Minibinder design against a Bifidobacterium helix-turn-helix domain-containing protein

Target sequence (possibly a single domain of the protein): MTVRNRNNARNSIDRPVMVKIGGIIKQLRKSLTDVNPPTREGFINAGSDLGLPADWITEKSLANIENGLNMPSLRTLYNLSIALQTDTTDLFVKISRAFLNDDKRKPTNGQTKQ

Starting binder, 71 residues: SRRRIIRREIRATERLLRAVKEYIAALAEDLEEAEREGREDASRLIRAEYNRAKDEYRDLQRELRRLKRML

Predicted structure:
């Protein structure tokens, strides 16, 4: 099915940028020490304890965002900032910077973050 | 109660609108920098995200007005 490929002419966000954004979100989620179990599902459930609506995100949607397959809406990013326990504006500014670094040569495959 | 829940959603939406406004401002500054440096791919991507953010801001304003009508 190739219909999505024809509609992607309107999708302006580059896959490397989405991968960087997803990596930022995943790293922040994994840095949390009060999520039990320390899984995407545990993180989503913890969001309800912080006041987020019951359907604020699905596990599939979170996985797609973290893997750079989809760009979150700004409302989803706002809800993520609450569940990530980080300032919304700081998260948004960090996300905006991903678009500035799209010209950098990527390191050799297999490079890991320290 | 229902009114308390609606007021809480209004306040959350107002906070989101403020954060989105700052995001749009940051993108505008980044776009100006990218254009000045001749970074065509970055400029195109930032401009698209800037426009998307403005559209979402407009949608959130609409949602805020809807919530206020429910009071």
């Amino acid at each position: 099915m190739t219909v999505r490929n024809r509609n992607n002419a309107r999708n302006s966000i580059d896959r490397p940028v989405m991968v960087k954004i997803g990596g930022i979100i995943k790293q922040l989620r994994k840095s949390l020490t009060d999520v039990n179990p320390p899984t995407r599902e545990g993180f989503i459930n913890a969001g309800s304890d912080l006041g987020l609506p019951a359907d604020w995100i699905t596990e599939k949607s979170l996985a797609n965002i973290e893997n750079g397959l989809n760009m979150p809406s700004l409302r989803t990013l706002y809800n993520l900032s609450i569940a990530l326990q980080t300032d919304t504006t700081d998260l948004f500014v960090k996300i905006s910077r991903a678009f500035l670094n799209d010209d950098k040569r990527k390191p050799t495959n297999g490079q890991t973050k320290q | 109660s229902r009114r308390r829940i609606i007021r809480r959603e209004i306040r959350a939406t107002e906070r989101l609108l403020r954060a989105v406004k700052e995001y749009i401002a940051a993108l505008a500054e980044d776009l100006e920098e990218a254009e000045r440096e001749g970074r065509e791919d970055a400029s195109r991507l930032i401009r698209a995200e800037y426009n998307r953010a403005k559209d979402e801001y407009r949608d959130l304003q609409r949602e805020l007005r809807r919530l206020k009508r429910m009071l």

All structures and binding effects described here are computed predictions rather than measurements.

1. R39M/L60I leaves predicted affinity about level with the starting design, which remains the best design so far. In the binder's loop, Arg39 hydrogen-bonds to the backbone of target Leu100, whereas methionine makes a nonpolar contact with that residue, possibly an even trade. Position 60, in the binder's second helix, only grazes target Arg75 as either leucine or isoleucine.

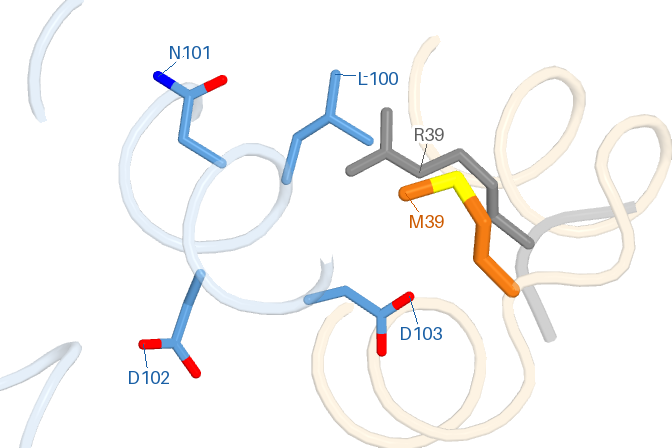
R39M near target Leu100, Asn101, Asp102 and Asp103, with the old side chain in gray, the new one in orange and target residues in blue. Only one of the repeated predictions is pictured each time, with dashes for its possible hydrogen bonds; the text counts only contacts that most of the models share.

2. With I46M, predicted affinity decreases, and the change is dropped. Both side chains reach from the binder's second helix to target Phe99 and Leu100. Since the partners are the same, the contacts do not explain the loss, though rigid, branched isoleucine may fit better than flexible methionine.

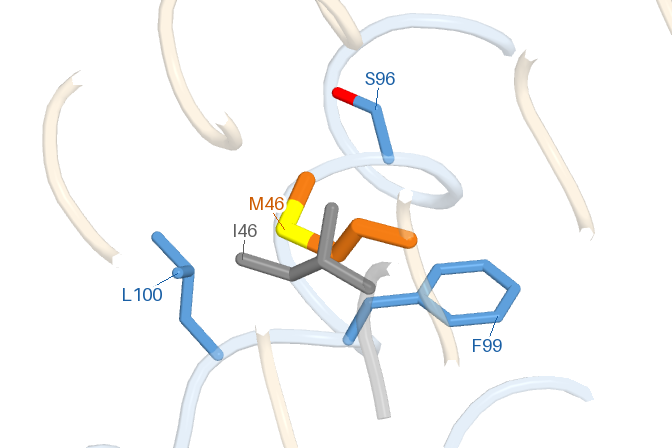
I46M beside target Ser96, Phe99 and Leu100.

3. E49H causes a large decrease in predicted affinity and is not kept. Binder Glu49, in the second helix, lies against target Phe99. Histidine keeps that contact and adds target Met71, while binder Leu27 moves from target Ser96 to Phe99 and binder Leu45 picks up target Val17 and Phe99. The added contacts bring no benefit, which suggests that glutamate's charge or shape matters here.

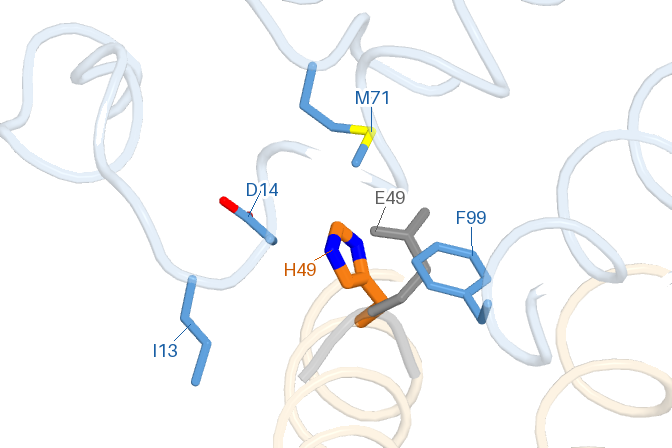
E49H with target Ile13, Asp14, Met71 and Phe99.

4. Predicted affinity falls steeply with A53N, so alanine stays. This position in the binder's second helix makes only marginal contact with target Leu74 before and after, giving no direct explanation. Asparagine is a poorer helix former than alanine, and its polar amide may be ill suited to a spot beside a leucine.

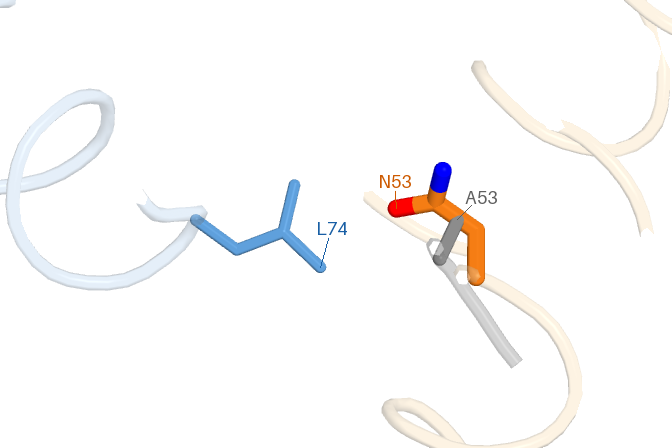
A53N next to target Leu74.

5. A12L has essentially no effect on predicted affinity and is set aside. Position 12, in the binder's first helix, just brushes target Tyr78 with either side chain, so the extra bulk finds little to engage. Elsewhere, binder Asp30 gains a salt bridge with target Arg97 and binder Arg39 settles against target Leu100, with no net advantage.

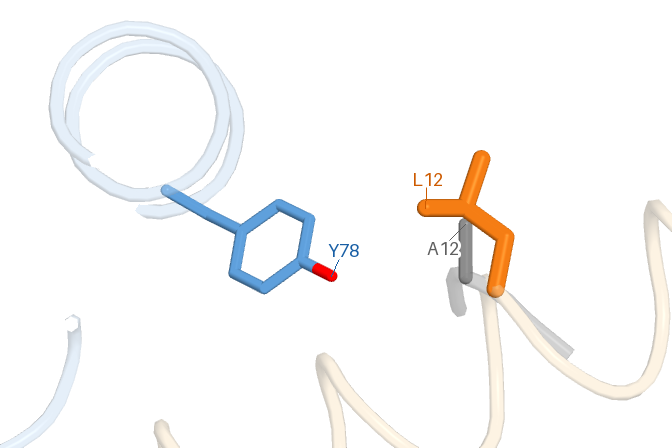
A12L next to target Tyr78.

6. For A19N, predicted affinity decreases sharply, and the mutant is discarded. Binder Ala19, in the first helix, sits against target Thr88 and Phe92. With asparagine the complex cannot be modelled reliably, so there are no new contacts to interpret. A larger, polar group probably does not fit where the methyl group meets the aromatic ring.

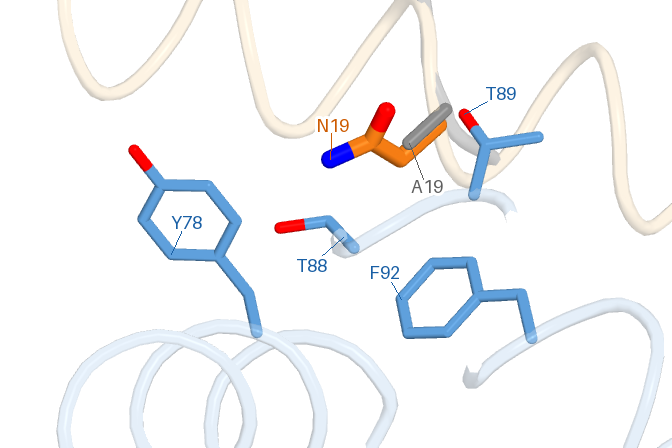
A19N laid onto the earlier design's pose, with target Tyr78, Thr88, Thr89 and Phe92.

7. E49K lowers predicted affinity by a wide margin and is not carried forward. In place of binder Glu49's contact with target Phe99, the lysine mutant offers no dependable binding arrangement. Lysine is also long and flexible but has the opposite charge, so, together with E49H, this hints that the acidic group is useful.

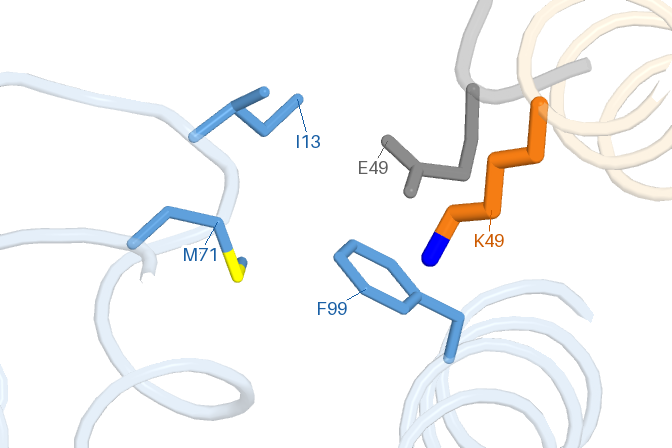
E49K with target Ile13, Met71 and Phe99.

8. With E22A, predicted affinity increases, and this mutant becomes the best design so far. Glu22, in the binder's first helix, rests on target Thr89, while alanine only skims Thr89 and Val93. Nearby, binder Val20 now meets target Phe92, and binder Leu27 meets target Phe99. Removing a long, charged side chain may let the helix seat its nonpolar residues more closely.

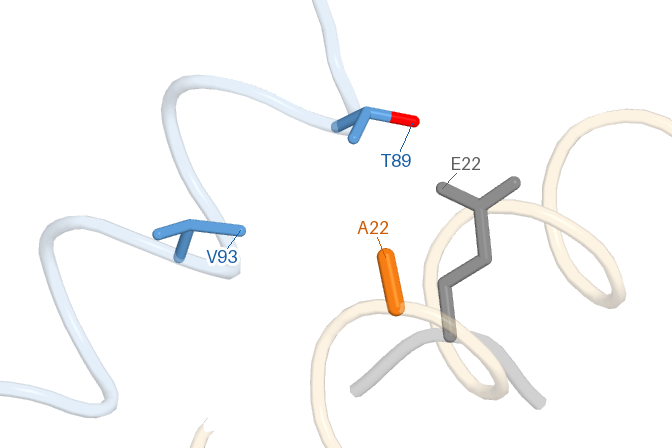
E22A beside target Thr89 and Val93.

9. A26E brings a large drop in predicted affinity from the E22A design and is rejected. Binder Ala26, one turn along from position 22, lightly touches target Val93 and Ser96. No trustworthy model of the complex emerges with glutamate. The likely reason is that the helices run too close here for a long, charged side chain, so a light contact need not mean spare room.

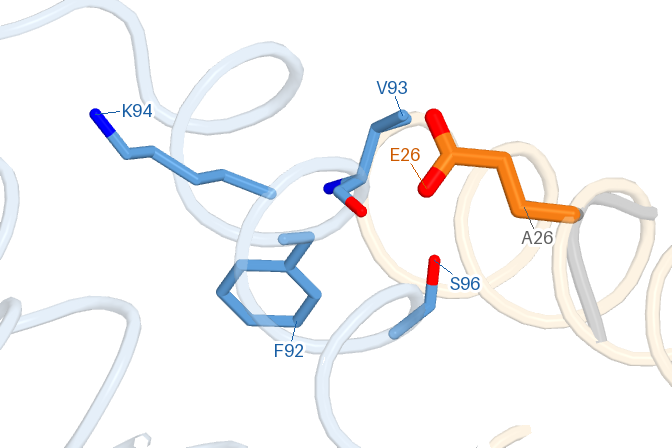
A26E laid onto the earlier design's pose, with target Phe92, Val93, Lys94 and Ser96.

10. Predicted affinity decreases for E49D/E56D, and both glutamates are retained. Each change shortens an acidic side chain in the binder's second helix. Asp49 still contacts target Phe99 and Asp56 still contacts target Leu74, but binder Val20 loses target Phe92. Shorter reach or aspartate's weaker helix preference could be responsible, and the cost cannot be assigned to either change alone.

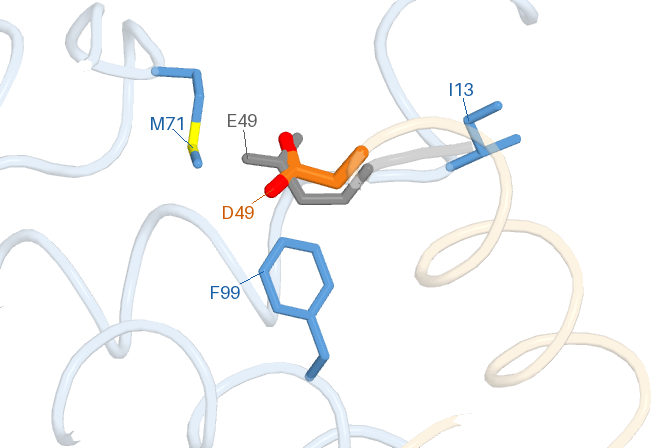
E49D with target Ile13, Met71 and Phe99.

11. R15N increases predicted affinity and joins E22A in the best design so far. In the binder's first helix, Arg15 makes only glancing contact with target Tyr78, whereas asparagine lies against it. Binder Asp30 also forms a salt bridge with target Arg97, although that bridge appeared with A12L without a benefit. A better fit at Tyr78, or less positive charge facing a basic target, may account for the gain.

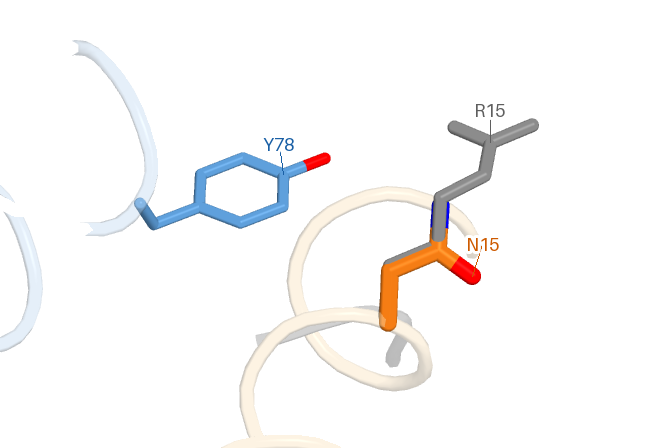
R15N next to target Tyr78.

12. L45F makes no appreciable difference to predicted affinity, so leucine stays. Binder Leu45, in the second helix, contacts target Asp14, and the larger phenylalanine reaches target Ile13 as well. Meanwhile binder Tyr23 loses its contact with target Ile95. The site seems to accept a ring without rewarding it.

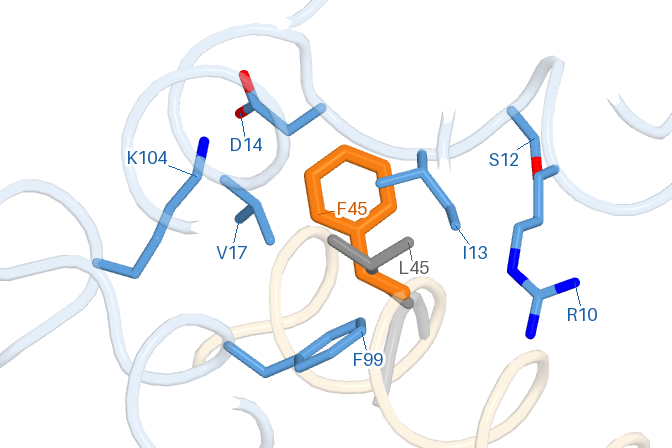
L45F with target Arg10, Ser12, Ile13, Asp14, Val17, Phe99 and Lys104.

13. Predicted affinity holds steady with G38Y, which is not adopted. Neither glycine nor tyrosine at this position in the binder's loop has a lasting contact with the target, so the aromatic ring appears to have nothing to work with.

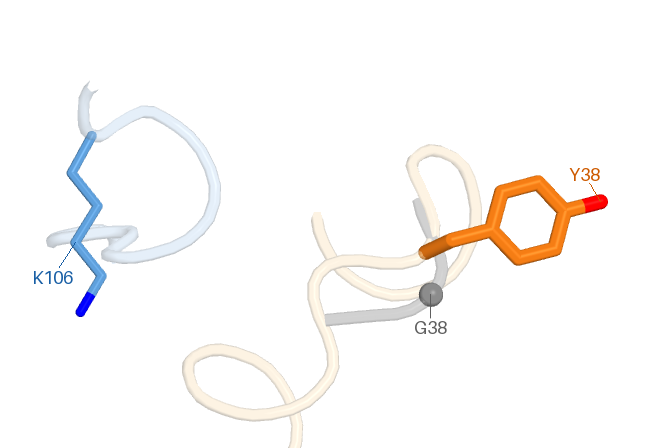
G38Y with target Lys106.

14. E49L decreases predicted affinity, and Glu49 is again retained. Leucine keeps the contact with target Phe99 and adds Ser96, but the binder shifts position. Binder Leu45, Arg52 and Glu56 gain target Val17, Ile13 and Ser73, respectively, while binder Leu16, Tyr23 and Ile46 lose target Phe92, Ile95 and Phe99. Taken together, the changes at position 49 suggest that glutamate's combination of length and negative charge suits the site, although no salt bridge is seen to explain this.

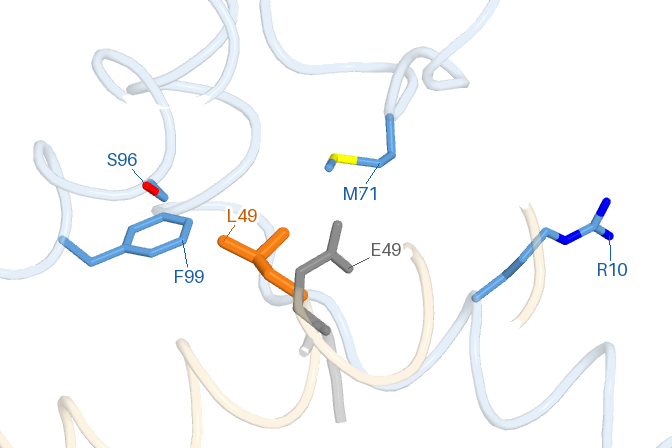
E49L with target Arg10, Met71, Ser96 and Phe99.

15. For Y23H/L45F, predicted affinity is about the same as for the best design so far, and neither change is kept. Tyr23, in the binder's first helix, lies against target Leu74, Phe92, Ile95 and Ser96. The smaller histidine gives up Ile95 but hydrogen-bonds to Ser96. Binder Phe45 extends beyond leucine's contact with target Asp14 to Ile13, Val17 and Phe99. Since L45F alone is neutral, histidine seems a workable substitute at position 23, at least in this pairing.

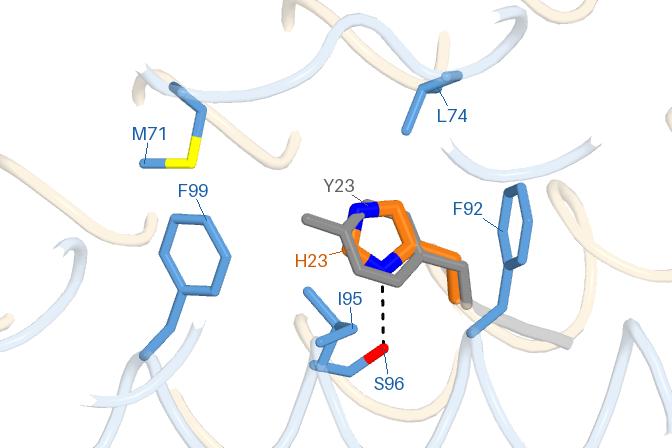
Y23H with target Met71, Leu74, Phe92, Ile95, Ser96 and Phe99.

16. With L16I, predicted affinity goes down, so leucine is kept. Leu16, in the binder's first helix, nestles among target Arg75, Tyr78 and Phe92. Isoleucine, which branches closer to the backbone, no longer reaches Phe92. Binder Tyr23 also loses target Ile95, and the salt bridge from binder Asp30 to target Arg97 disappears. New hydrogen bonds from binder Arg52 and Glu56 to the backbone of target Pro72 and Leu74 apparently do not compensate.

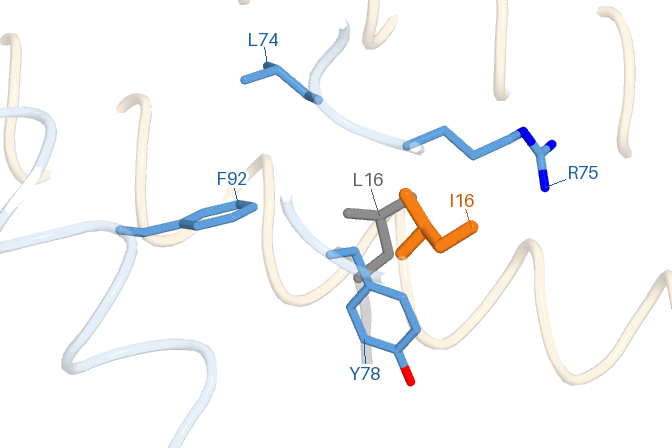
L16I with target Leu74, Arg75, Tyr78 and Phe92.

17. D30Y/E33R raises predicted affinity, and both changes enter the best design so far. Late in the binder's first helix, Asp30 contacts target Leu100 and forms a salt bridge with Arg97. Tyrosine gives up the bridge but lies along Ser96, Arg97 and Leu100 and hydrogen-bonds to Ser96. Binder Glu33 grazes target Leu100 and Lys104, and arginine grazes only Leu100. Elsewhere, binder Ala19 gains target Thr89 and binder Leu27 loses Ser96. Binder Arg39 forms a salt bridge with target Asp102, which also comes near the similarly charged binder Glu37. Tyrosine's broader contact is a plausible source of the gain, but neither change is tested alone.

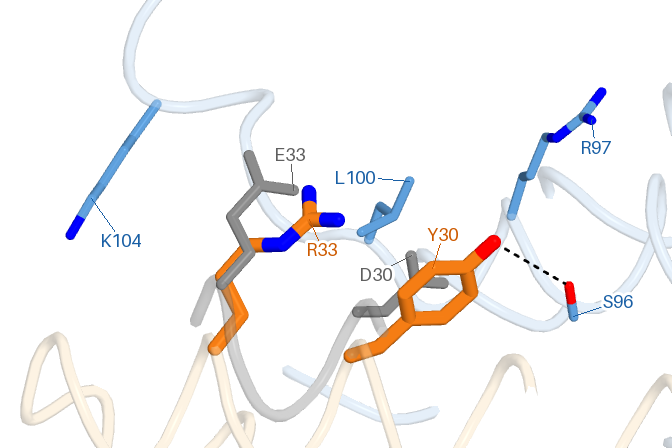
D30Y/E33R with target Ser96, Arg97, Leu100 and Lys104.

18. L16G/A53V produces a large decrease in predicted affinity and is discarded. Without the side chain of binder Leu16, the contacts with target Arg75 and Phe92 vanish and only a faint one with Tyr78 remains. Binder Val53 meets target Leu74 more fully than alanine does, but binder Tyr30 loses its hydrogen bond to target Ser96 and binder Asp41 loses target Ile13. Emptying the leucine's site would fit the L16I result, though valine may share the blame, since A53N is also costly.

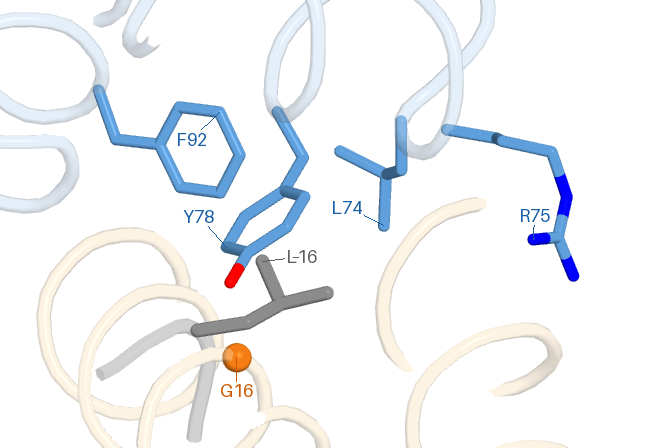
L16G with target Leu74, Arg75, Tyr78 and Phe92.

19. Predicted affinity decreases greatly with L27N, and the change is not kept. Leu27, in the binder's first helix, presses against target Phe99, while the polar asparagine only skims Phe99 and Ser96. Binder Ala19 and Val20 lose target Thr89 and Phe92, and binder Tyr30 loses its hydrogen bond to Ser96. Some contacts appear, including binder Ala26 with target Val93, but losing a nonpolar partner for Phe99 seems to unsettle much of the helix.

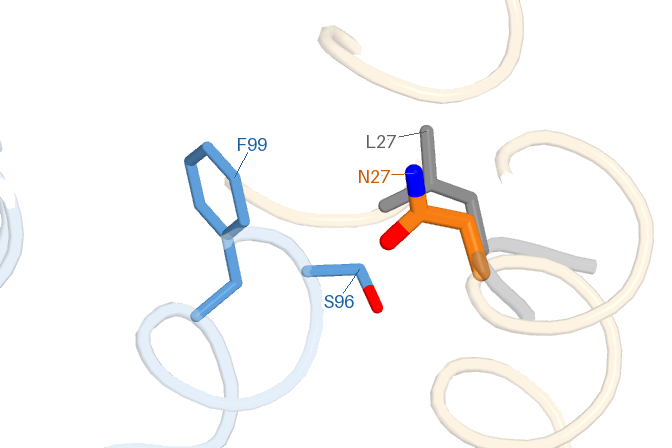
L27N beside target Ser96 and Phe99.

The best design overall carries R15N/E22A/D30Y/E33R. Its predicted affinity is far higher than that of the starting design, and its interface is modelled with confidence.

Final binder: SRRRIIRREIRATENLLRAVKAYIAALAEYLERAEREGREDASRLIRAEYNRAKDEYRDLQRELRRLKRML

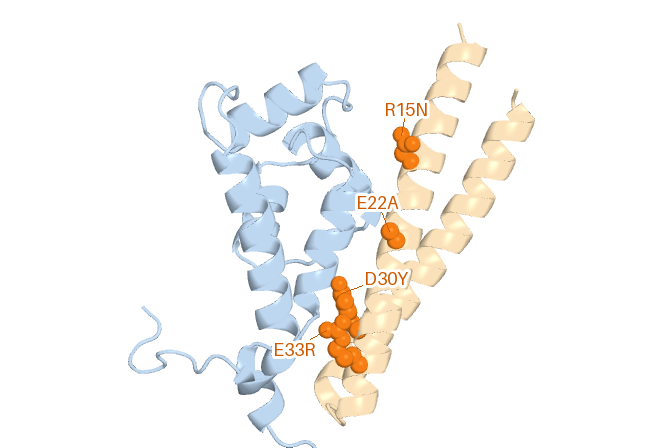
The whole final complex, with the target in pale blue, the binder in pale orange and the side chains that differ from the start as orange spheres.

Against this target, the predictions favor a binder whose first helix lays nonpolar side chains across target Leu74, Tyr78, Phe92 and Phe99. Binder positions 16 and 27 do best with leucine, reaching target Phe92 and Phe99, respectively, with binder Val20 and a ring at position 23 between them. Alanine is favored at binder positions 19, 22 and 26, which face target Thr88, Thr89, Val93 and Ser96. Asparagine is preferred to arginine at binder position 15, although its contact with target Tyr78 comes and goes between models. Tyrosine at binder position 30, tested only together with Arg33, covers target Ser96, Arg97 and Leu100.

On the binder's second helix, the predictions favor Ile46 and Glu49 against target Phe99 and alanine at position 53 beside target Leu74. Leucine and phenylalanine serve about equally at binder position 45, near target Ile13 and Asp14. In the final model, binder Glu56 and Glu63 form salt bridges with target Arg75, and binder Arg39 with target Asp102, though no mutant isolates their value.

The changes to avoid, by these predictions, are larger polar or charged side chains at binder positions 19, 26 and 53, a polar one at 27, and loss of leucine's reach at 16 or of glutamate at 49. Added bulk at binder positions 12, 38 and 45 brings no predicted gain, and extra contacts alone are a poor guide to a better design.